Substitutions in a minibinder against a DsbD N-terminal domain protein

The target is the thiol:disulfide interchange protein DsbD N-terminal domain-containing protein from Acidobacteriota.

Target sequence: MKPGAKFTVKLVAQVQEGWHLYSMKHVEDGPVATRIWLAEGQPFQLADAIKGSPPETLQDASFNMEVELYEGEASFLLPLQVAAGAAPGVQTLAVNASYQSCNDKICLPPNAVKVEVPVTIAR

Starting binder: GNANRTVPPPVRFYVEFAEEEADEDGRRPRYVVEPPPMTLAQLLALAEKQGDPIAARQLRRLIAQ

The two are predicted to dock like this:
């Protein structure tokens, strides 16, 4: 890719049977919403809003409210752009996500992951 | 009781390029992260550190079984 190039990556969350992952929709006093971001210091930036796959809306027993959630699989499209001043060579795209998951018995505390993707930048 | 029981990670993540063509086998490069499994004790400690009373209460109940 060249500096200034636009590209899209997809972050996929594979959700274990019996569990669900909450969507990016913030709910006051509710579960921790999925948040996806790029840390500072990488030569990539969001070019547009992140688009998640359609969630389901269900009554959640743990939080006793309606929530948006995913079962099975969730996908999030990240529209990205290579910074205009990006150095050539192999650069790291680091996609950060924080999230919360529950099953019918317990909720796990919020957790976070970082997925590192090599991107080759041409002169 | 169950403090040493592990919970398999409920979510596994990967990233792929949306526009990248598949290889000869129909596969695309995937960059995968799987969080490690945690014991109920480790999960409780995390819930207490974050101040998550719902998770902490549910986890204490499972540990006591």
């Amino acid at each position: 890719m060249k500096p200034g190039a636009k590209f899209t990556v997809k972050l996929v969350a594979q959700v274990q049977e019996g569990w669900h992952l909450y969507s990016m929709k913030h709910v006051e006093d509710g579960p921790v919403a999925t948040r996806i971001w790029l840390a500072e210091g990488q030569p990539f930036q969001l070019a547009d809003a992140i688009k998640g796959s359609p969630p389901e809306t269900l009554q959640d027993a743990s939080f006793n409210m309606e929530v948006e959630l995913y079962e099975g699989e969730a996908s999030f499209l990240l529209p990205l752009q290579v910074a205009a001043g990006a150095a050539p060579g192999v650069q790291t795209l680091a996609v950060n996500a924080s999230y919360q998951s529950c099953n019918d018995k317990i909720c796990l505390p919020p957790n976070a992951v970082k997925v590192e993707v090599p991107v080759t930048i041409a002169r | 009781g169950n403090a040493n029981r592990t919970v398999p990670p409920p979510v596994r993540f990967y990233v792929e390029f949306a526009e990248e063509e598949a290889d000869e086998d129909g596969r695309r490069p995937r960059y995968v992260v799987e969080p490690p499994p945690m014991t109920l004790a480790q999960l409780l400690a995390l819930a207490e550190k974050q101040g998550d009373p719902i998770a902490a209460r549910q986890l204490r109940r499972l540990i006591a079984q």

All structures and changes in binding here are computed predictions, not laboratory measurements.

Step 1 is F13W+L46R. Phe13, in the binder's first strand, lies against target Leu11, Ala13, Tyr99 and Val113; Leu46, in its first helix, touches target Pro109. The variant is predicted to bind more strongly than the starting design and becomes the baseline. Trp13 additionally reaches target Leu21, Phe76 and Ala97, while Arg46 keeps Pro109 and hydrogen-bonds to target Asn111. Either the fuller hydrophobic packing or the new bond could be responsible.

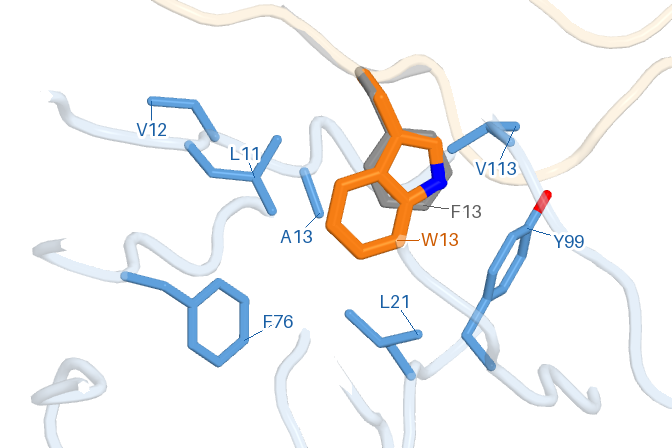
F13W beside target Leu11, Leu21, Phe76 and Tyr99, with the old side chain gray, the new one orange and target residues blue. The close-ups each come from a single predicted structure, whose polar contacts are dashed; the text follows the consensus of the predictions, so the two can differ.

Step 2 is E16A+Y31D. Binder Glu16 pairs backbones with target Lys10 and rests against it; Tyr31, in the second strand, covers target Val117 and Pro118. This yields a much weaker modelled grip, and the baseline stays. Ala16 keeps only the backbone bond, and Asp31 merely grazes target Val115. Replacing an aromatic cover with a short, charged group is plausibly costly, though the Lys10 packing goes too.

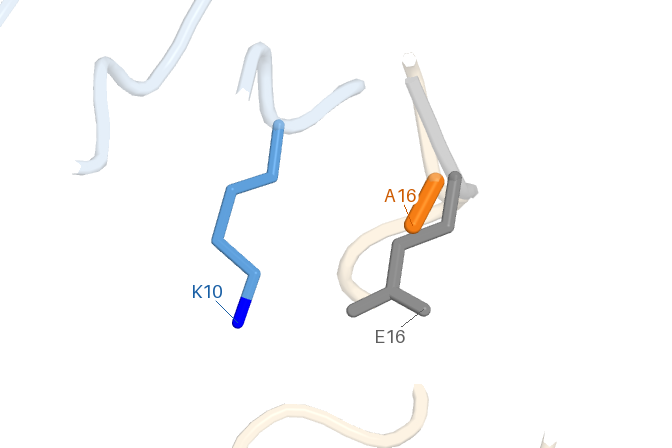
E16A beside target Lys10.

Step 3 is F17I+Q58T. Binder Phe17, ending the first strand, touches target Met1, Phe7, Val9, Val117 and Val119. Gln58, in the second helix, contacts target Ile106 and hydrogen-bonds to Ser62 and the Cys107 backbone. Against the baseline, the prediction is better, and both substitutions carry forward. Ile17 retains only Val117, and Thr58 loses Ser62. Elsewhere, binder Glu19 bonds to the target Thr8 backbone and binder Ile54 meets target Cys107. The smaller side chains may let neighbors settle, since their own contacts do not explain the gain.

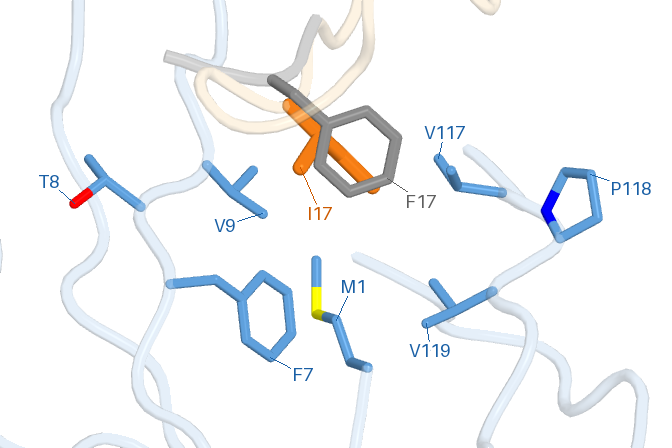
F17I beside target Met1, Phe7, Val9, Val117 and Val119.

Step 4 is R12K+V33R. Binder Arg12 bonds to target Gln14 through both backbone and side chain; Val33, in the second strand, sits on target Val113 and Val115. Predicted binding is weaker than for the baseline, which stays. Lys12 keeps only the backbone bond. Arg33 adds contact with target Lys114, but brings a positive charge near that lysine and the valines. Either change could hurt.

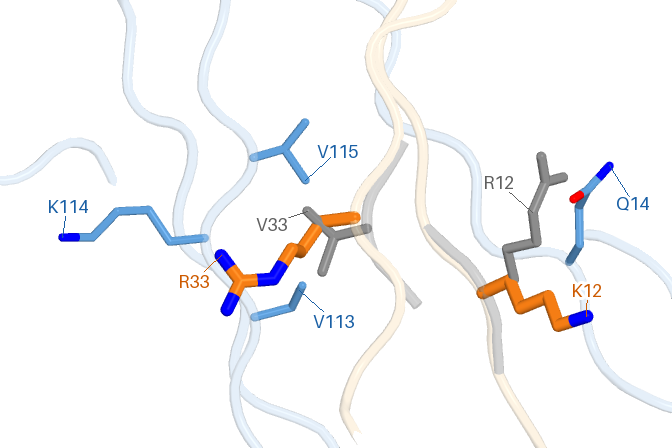
V33R and R12K with target Gln14, Val113, Lys114 and Val115.

Step 5 is Y14D+L40F. Binder Tyr14 pairs backbones with target Val12 and lies across Val12 and Gln14; Leu40, in the first helix, only brushes target Ile106. The resulting binder is expected to hold far less firmly and is dropped. Asp14 keeps just the backbone bond, Phe40 has no lasting contact, and binder Arg12 loses its side-chain bond to Gln14. Removing the ring from the target's strand seems the likelier cause.

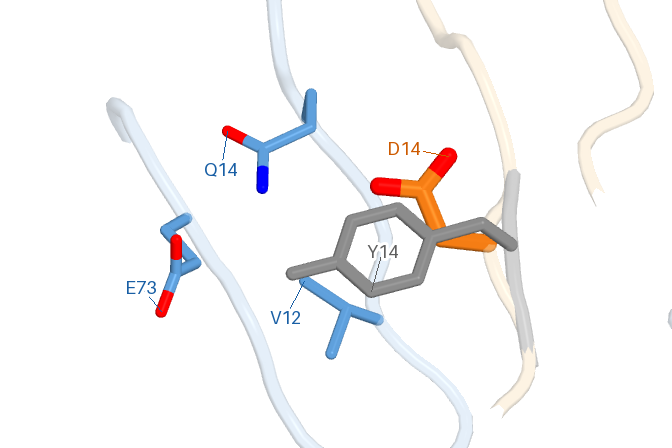
Y14D beside target Val12, Gln14 and Glu73.

Step 6 is I54F+T58M, both in the second helix. Binder Ile54 touches target Phe63 and Cys107; Thr58 touches target Ile106 and bonds to the Cys107 backbone. The computed result is worse, leaving the baseline unchanged. Phe54 adds target Ser62, but Met58 cannot supply threonine's hydroxyl bond, and binder Ala55 loses Cys107. The added bulk may hold the helix off this loop.

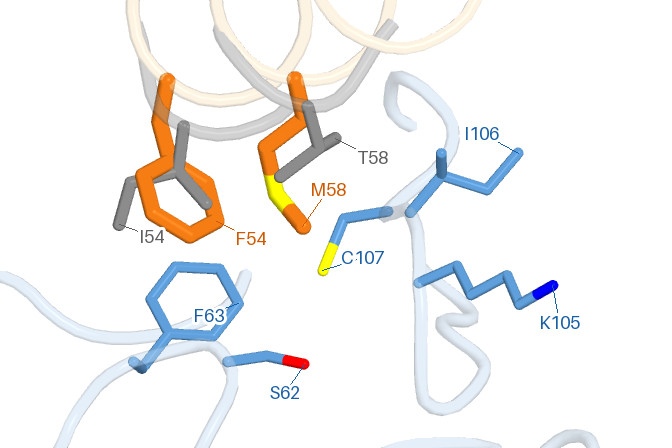
I54F and T58M near target Ser62, Phe63, Ile106 and Cys107.

Step 7 is V15A+I54T. Binder Val15, in the first strand, meets target Leu11, Val95, Val115 and Val117, and Ile54 again starts on target Phe63 and Cys107. The variant is predicted to bind about as strongly as the baseline, which is retained. Ala15 barely reaches the target, while Thr54 preserves both contacts. Val15's packing appears dispensable, unless the substitutions offset each other.

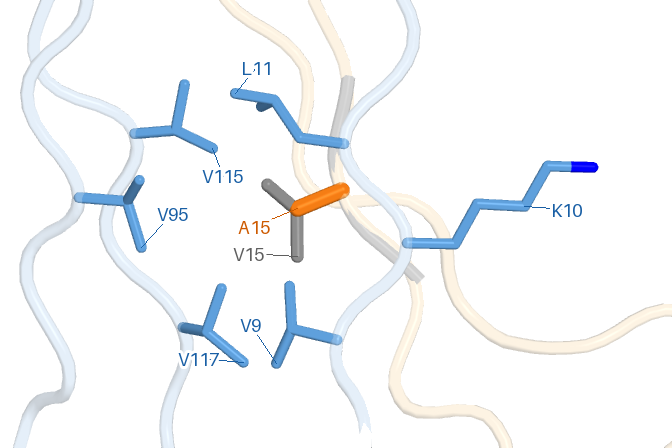
V15A near target Leu11, Val95, Val115 and Val117.

Step 8 is E19F+L59Q. Binder Glu19, in the loop after the first strand, touches target Phe7 and bonds to the Thr8 backbone; Leu59, in the second helix, skims target Ile106 through Pro109. The modelled grip is far weaker, and the pair is discarded. Phe19 keeps Phe7, but Thr8 loses its bonds to binder positions 18 and 19. Gln59 bonds to the target Cys107 backbone as binder Thr58 lets go. The end of the paired strand may be loosening.

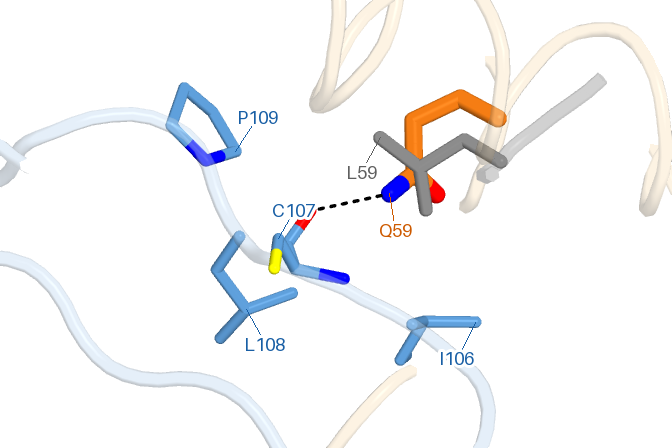
L59Q beside target Ile106, Cys107, Leu108 and Pro109.

Step 9 is E19R+A55Q. Binder Glu19 holds target Phe7 and Thr8 as before, and Ala55, in the second helix, nestles against target Cys107 and Pro109. Relative to the baseline, the prediction is much worse, so neither is kept. Arg19 makes no stable contact. Gln55 reaches target Ile106 and the Cys107 backbone, but binder Ala47, Gln50 and Asp52 lose their holds on target Pro109, Pro110 and Gln100, respectively. Glutamine may be too large here, compounding the loss at Thr8.

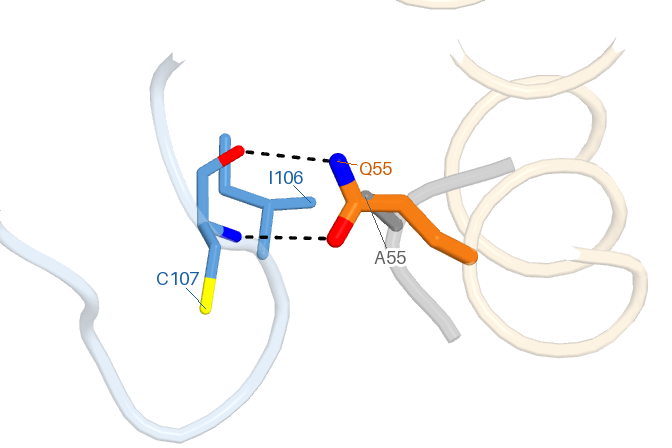
A55Q near target Ile106 and Cys107, with the old binder superimposed on the new pose.

Step 10 is Y14R+A55S. Binder Tyr14 covers target Val12 and Gln14, and Ala55 touches target Cys107 and Pro109. Binding is predicted to be weaker, and the baseline stands. Arg14 forms a salt bridge with target Glu73, and Ser55 bonds to target Gln100 and the Cys107 and Leu108 backbones. However, Gln14 loses its packing with position 14 and its side-chain bond from binder Arg12. The new polar contacts may not repay those losses and the cost of shedding water.

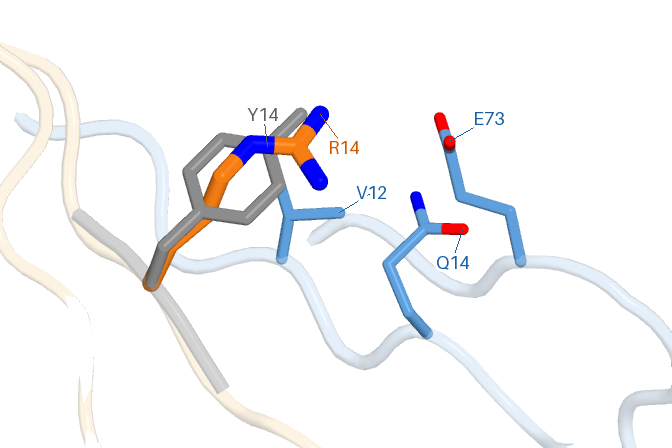
Y14R beside target Val12, Gln14 and Glu73.

Step 11 is D52N+I54V. Binder Asp52, between the helices, hydrogen-bonds to target Gln100, and Ile54 touches target Phe63 and Cys107. This yields a firmer predicted grip and a new baseline. Asn52 trades Gln100 for target Pro110, and Val54 adds target Ser62. Binder Ala55 and Leu59 gain target Leu108 and Ile106, respectively. Removing a charge and trimming a side chain may together seat the helix more closely.

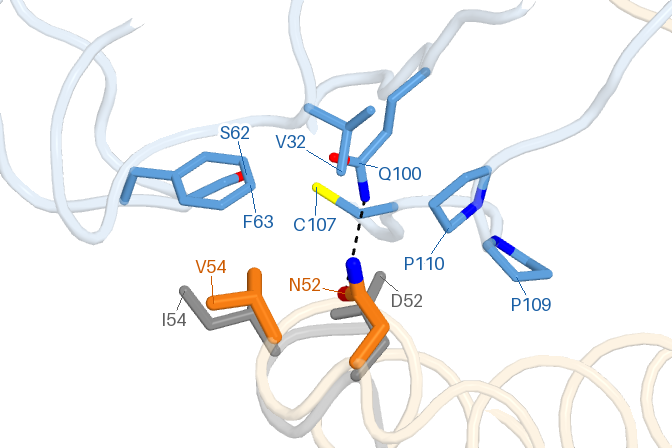
I54V and D52N near target Ser62, Phe63, Gln100, Cys107 and Pro110.

Step 12 is V15A+L62E. Binder Val15 contacts target Val9, Leu11, Val95, Val115 and Val117; Leu62, late in the second helix, touches target Ile106. The computed result is roughly equivalent, so the baseline remains. Ala15 again makes only glancing contact, and Glu62 still meets Ile106, although binder Leu59 no longer does. With step 7, this suggests that position 15 tolerates a smaller side chain.

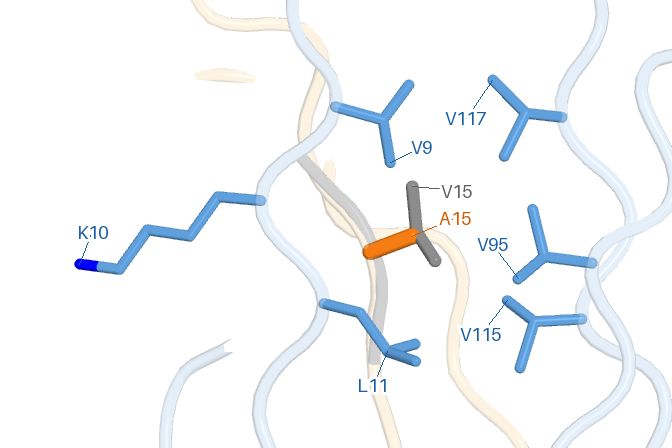
V15A near target Val9, Leu11, Val115 and Val117.

Step 13 is E16M+R46I. Binder Glu16 pairs backbones with target Lys10, while Arg46 touches target Pro109 and bonds to Asn111. The variant is expected to bind less strongly and is set aside. Met16 preserves the pairing. Ile46 keeps Pro109 and gains target Ile106 but loses Asn111, and binder Val7, Arg12 and Leu43 also lose contacts as others form. Arginine's bond may help position the helix, though losing a negative charge near Lys10 could also matter.

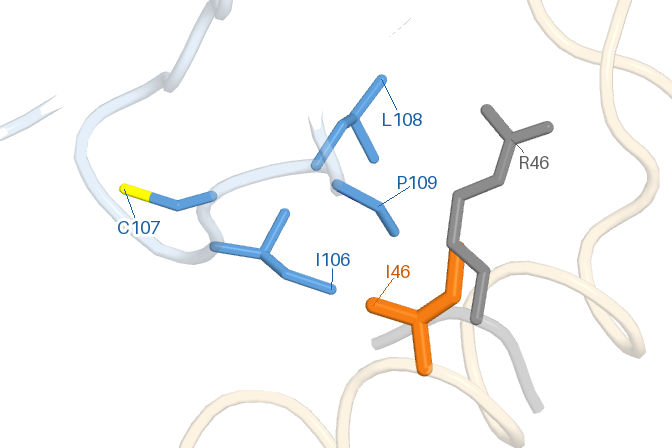
R46I near target Ile106 through Pro109, with the old binder superimposed on the new pose.

Step 14 is V11F+N52T. Binder Val11, opening the first strand, touches target Ala13 and Tyr99, and Asn52 rests on target Pro110. The modelled grip is less firm, so the baseline holds. Phe11 leaves Ala13 and reaches target Val15, Leu21 and Ser101, while Thr52 keeps Pro110. Binder Val54 and Ala55 lose target Cys107 and Leu108, respectively, suggesting that one of the substitutions unsettles the second helix.

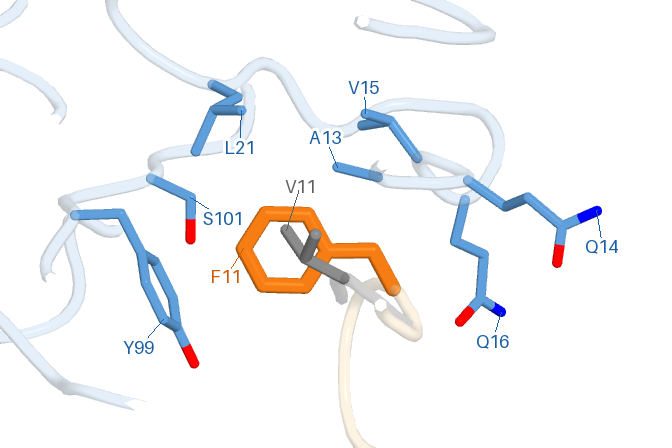
V11F beside target Ala13, Val15, Leu21, Tyr99 and Ser101.

Step 15 is E19K+V33I. Binder Glu19 engages target Phe7 and the Thr8 backbone, and Val33 sits on target Val113 and Val115. Compared with the baseline, the prediction is worse, and neither carries forward. Ile33 keeps the same partners, whereas Lys19 has no persistent contact. The missing Thr8 bond is the likelier cause, as it disappears with every replacement of Glu19 tried.

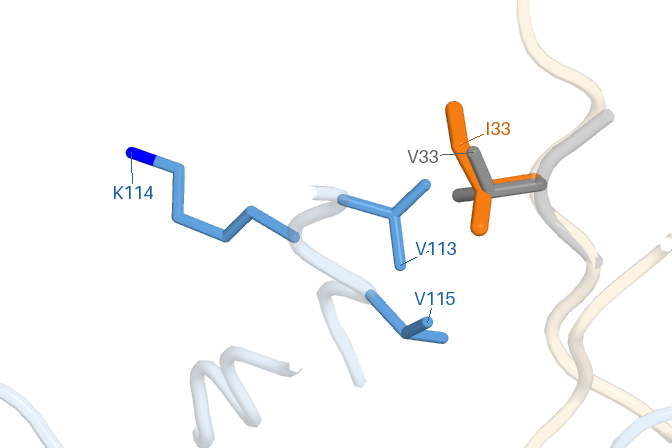
V33I beside target Val113, Lys114 and Val115.

Step 16 is W13F+I17V. Binder Trp13 fills the hydrophobic site that includes target Leu21, Phe76 and Ala97, and Ile17 touches target Val117. Predicted binding is about as strong as for the baseline, which is kept. Phe13 returns to its original contacts, and Val17 only skims the target. Tryptophan's extra reach may therefore matter little, hinting that Arg46 contributed in step 1, although neither is tested alone.

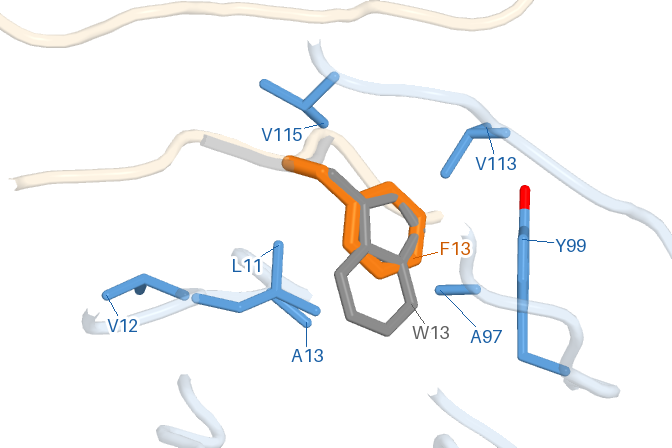
W13F beside target Leu11, Ala13, Ala97, Tyr99 and Val113.

The best design is the baseline from step 11, carrying F13W+F17I+L46R+D52N+I54V+Q58T. It has a confidently modelled interface and is predicted to bind far better than the starting design.

Final binder: GNANRTVPPPVRWYVEIAEEEADEDGRRPRYVVEPPPMTLAQLLARAEKQGNPVAARTLRRLIAQ

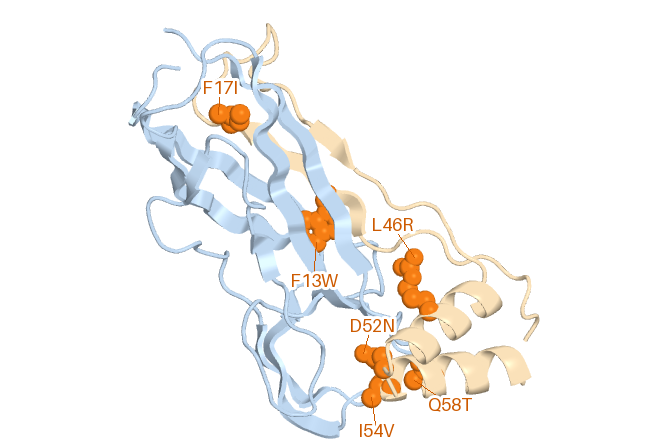
The whole final complex, with the target pale blue, the binder pale orange and side chains that differ from the start as orange spheres.

The predictions favor a binder that pairs a strand with target Thr8 through Gln16 and sets helices against the target's Ile106 to Pro110 loop. Because substitutions come in pairs, individual preferences remain inferences. Along the binder's strands, the favored residues are valine at 11, arginine at 12 and tyrosine at 14 around target Gln14, either tryptophan or phenylalanine at 13, and glutamate at 16. Tyr31 and Val33 cover the target's Val113 to Pro118 stretch, and Glu19 anchors the target Thr8 backbone. Positions 15 and 17 accept smaller aliphatic side chains.

On the binder's helical side, the predictions favor Arg46 reaching target Asn111, neutral Asn52 by target Pro110, and compact residues at 54, 55 and 58, with Thr58 bonding to the target Cys107 backbone. They argue against replacing the binder's tyrosines with charged residues, giving up Glu19, or adding bulk where the second helix meets the target, even when doing so creates new contacts.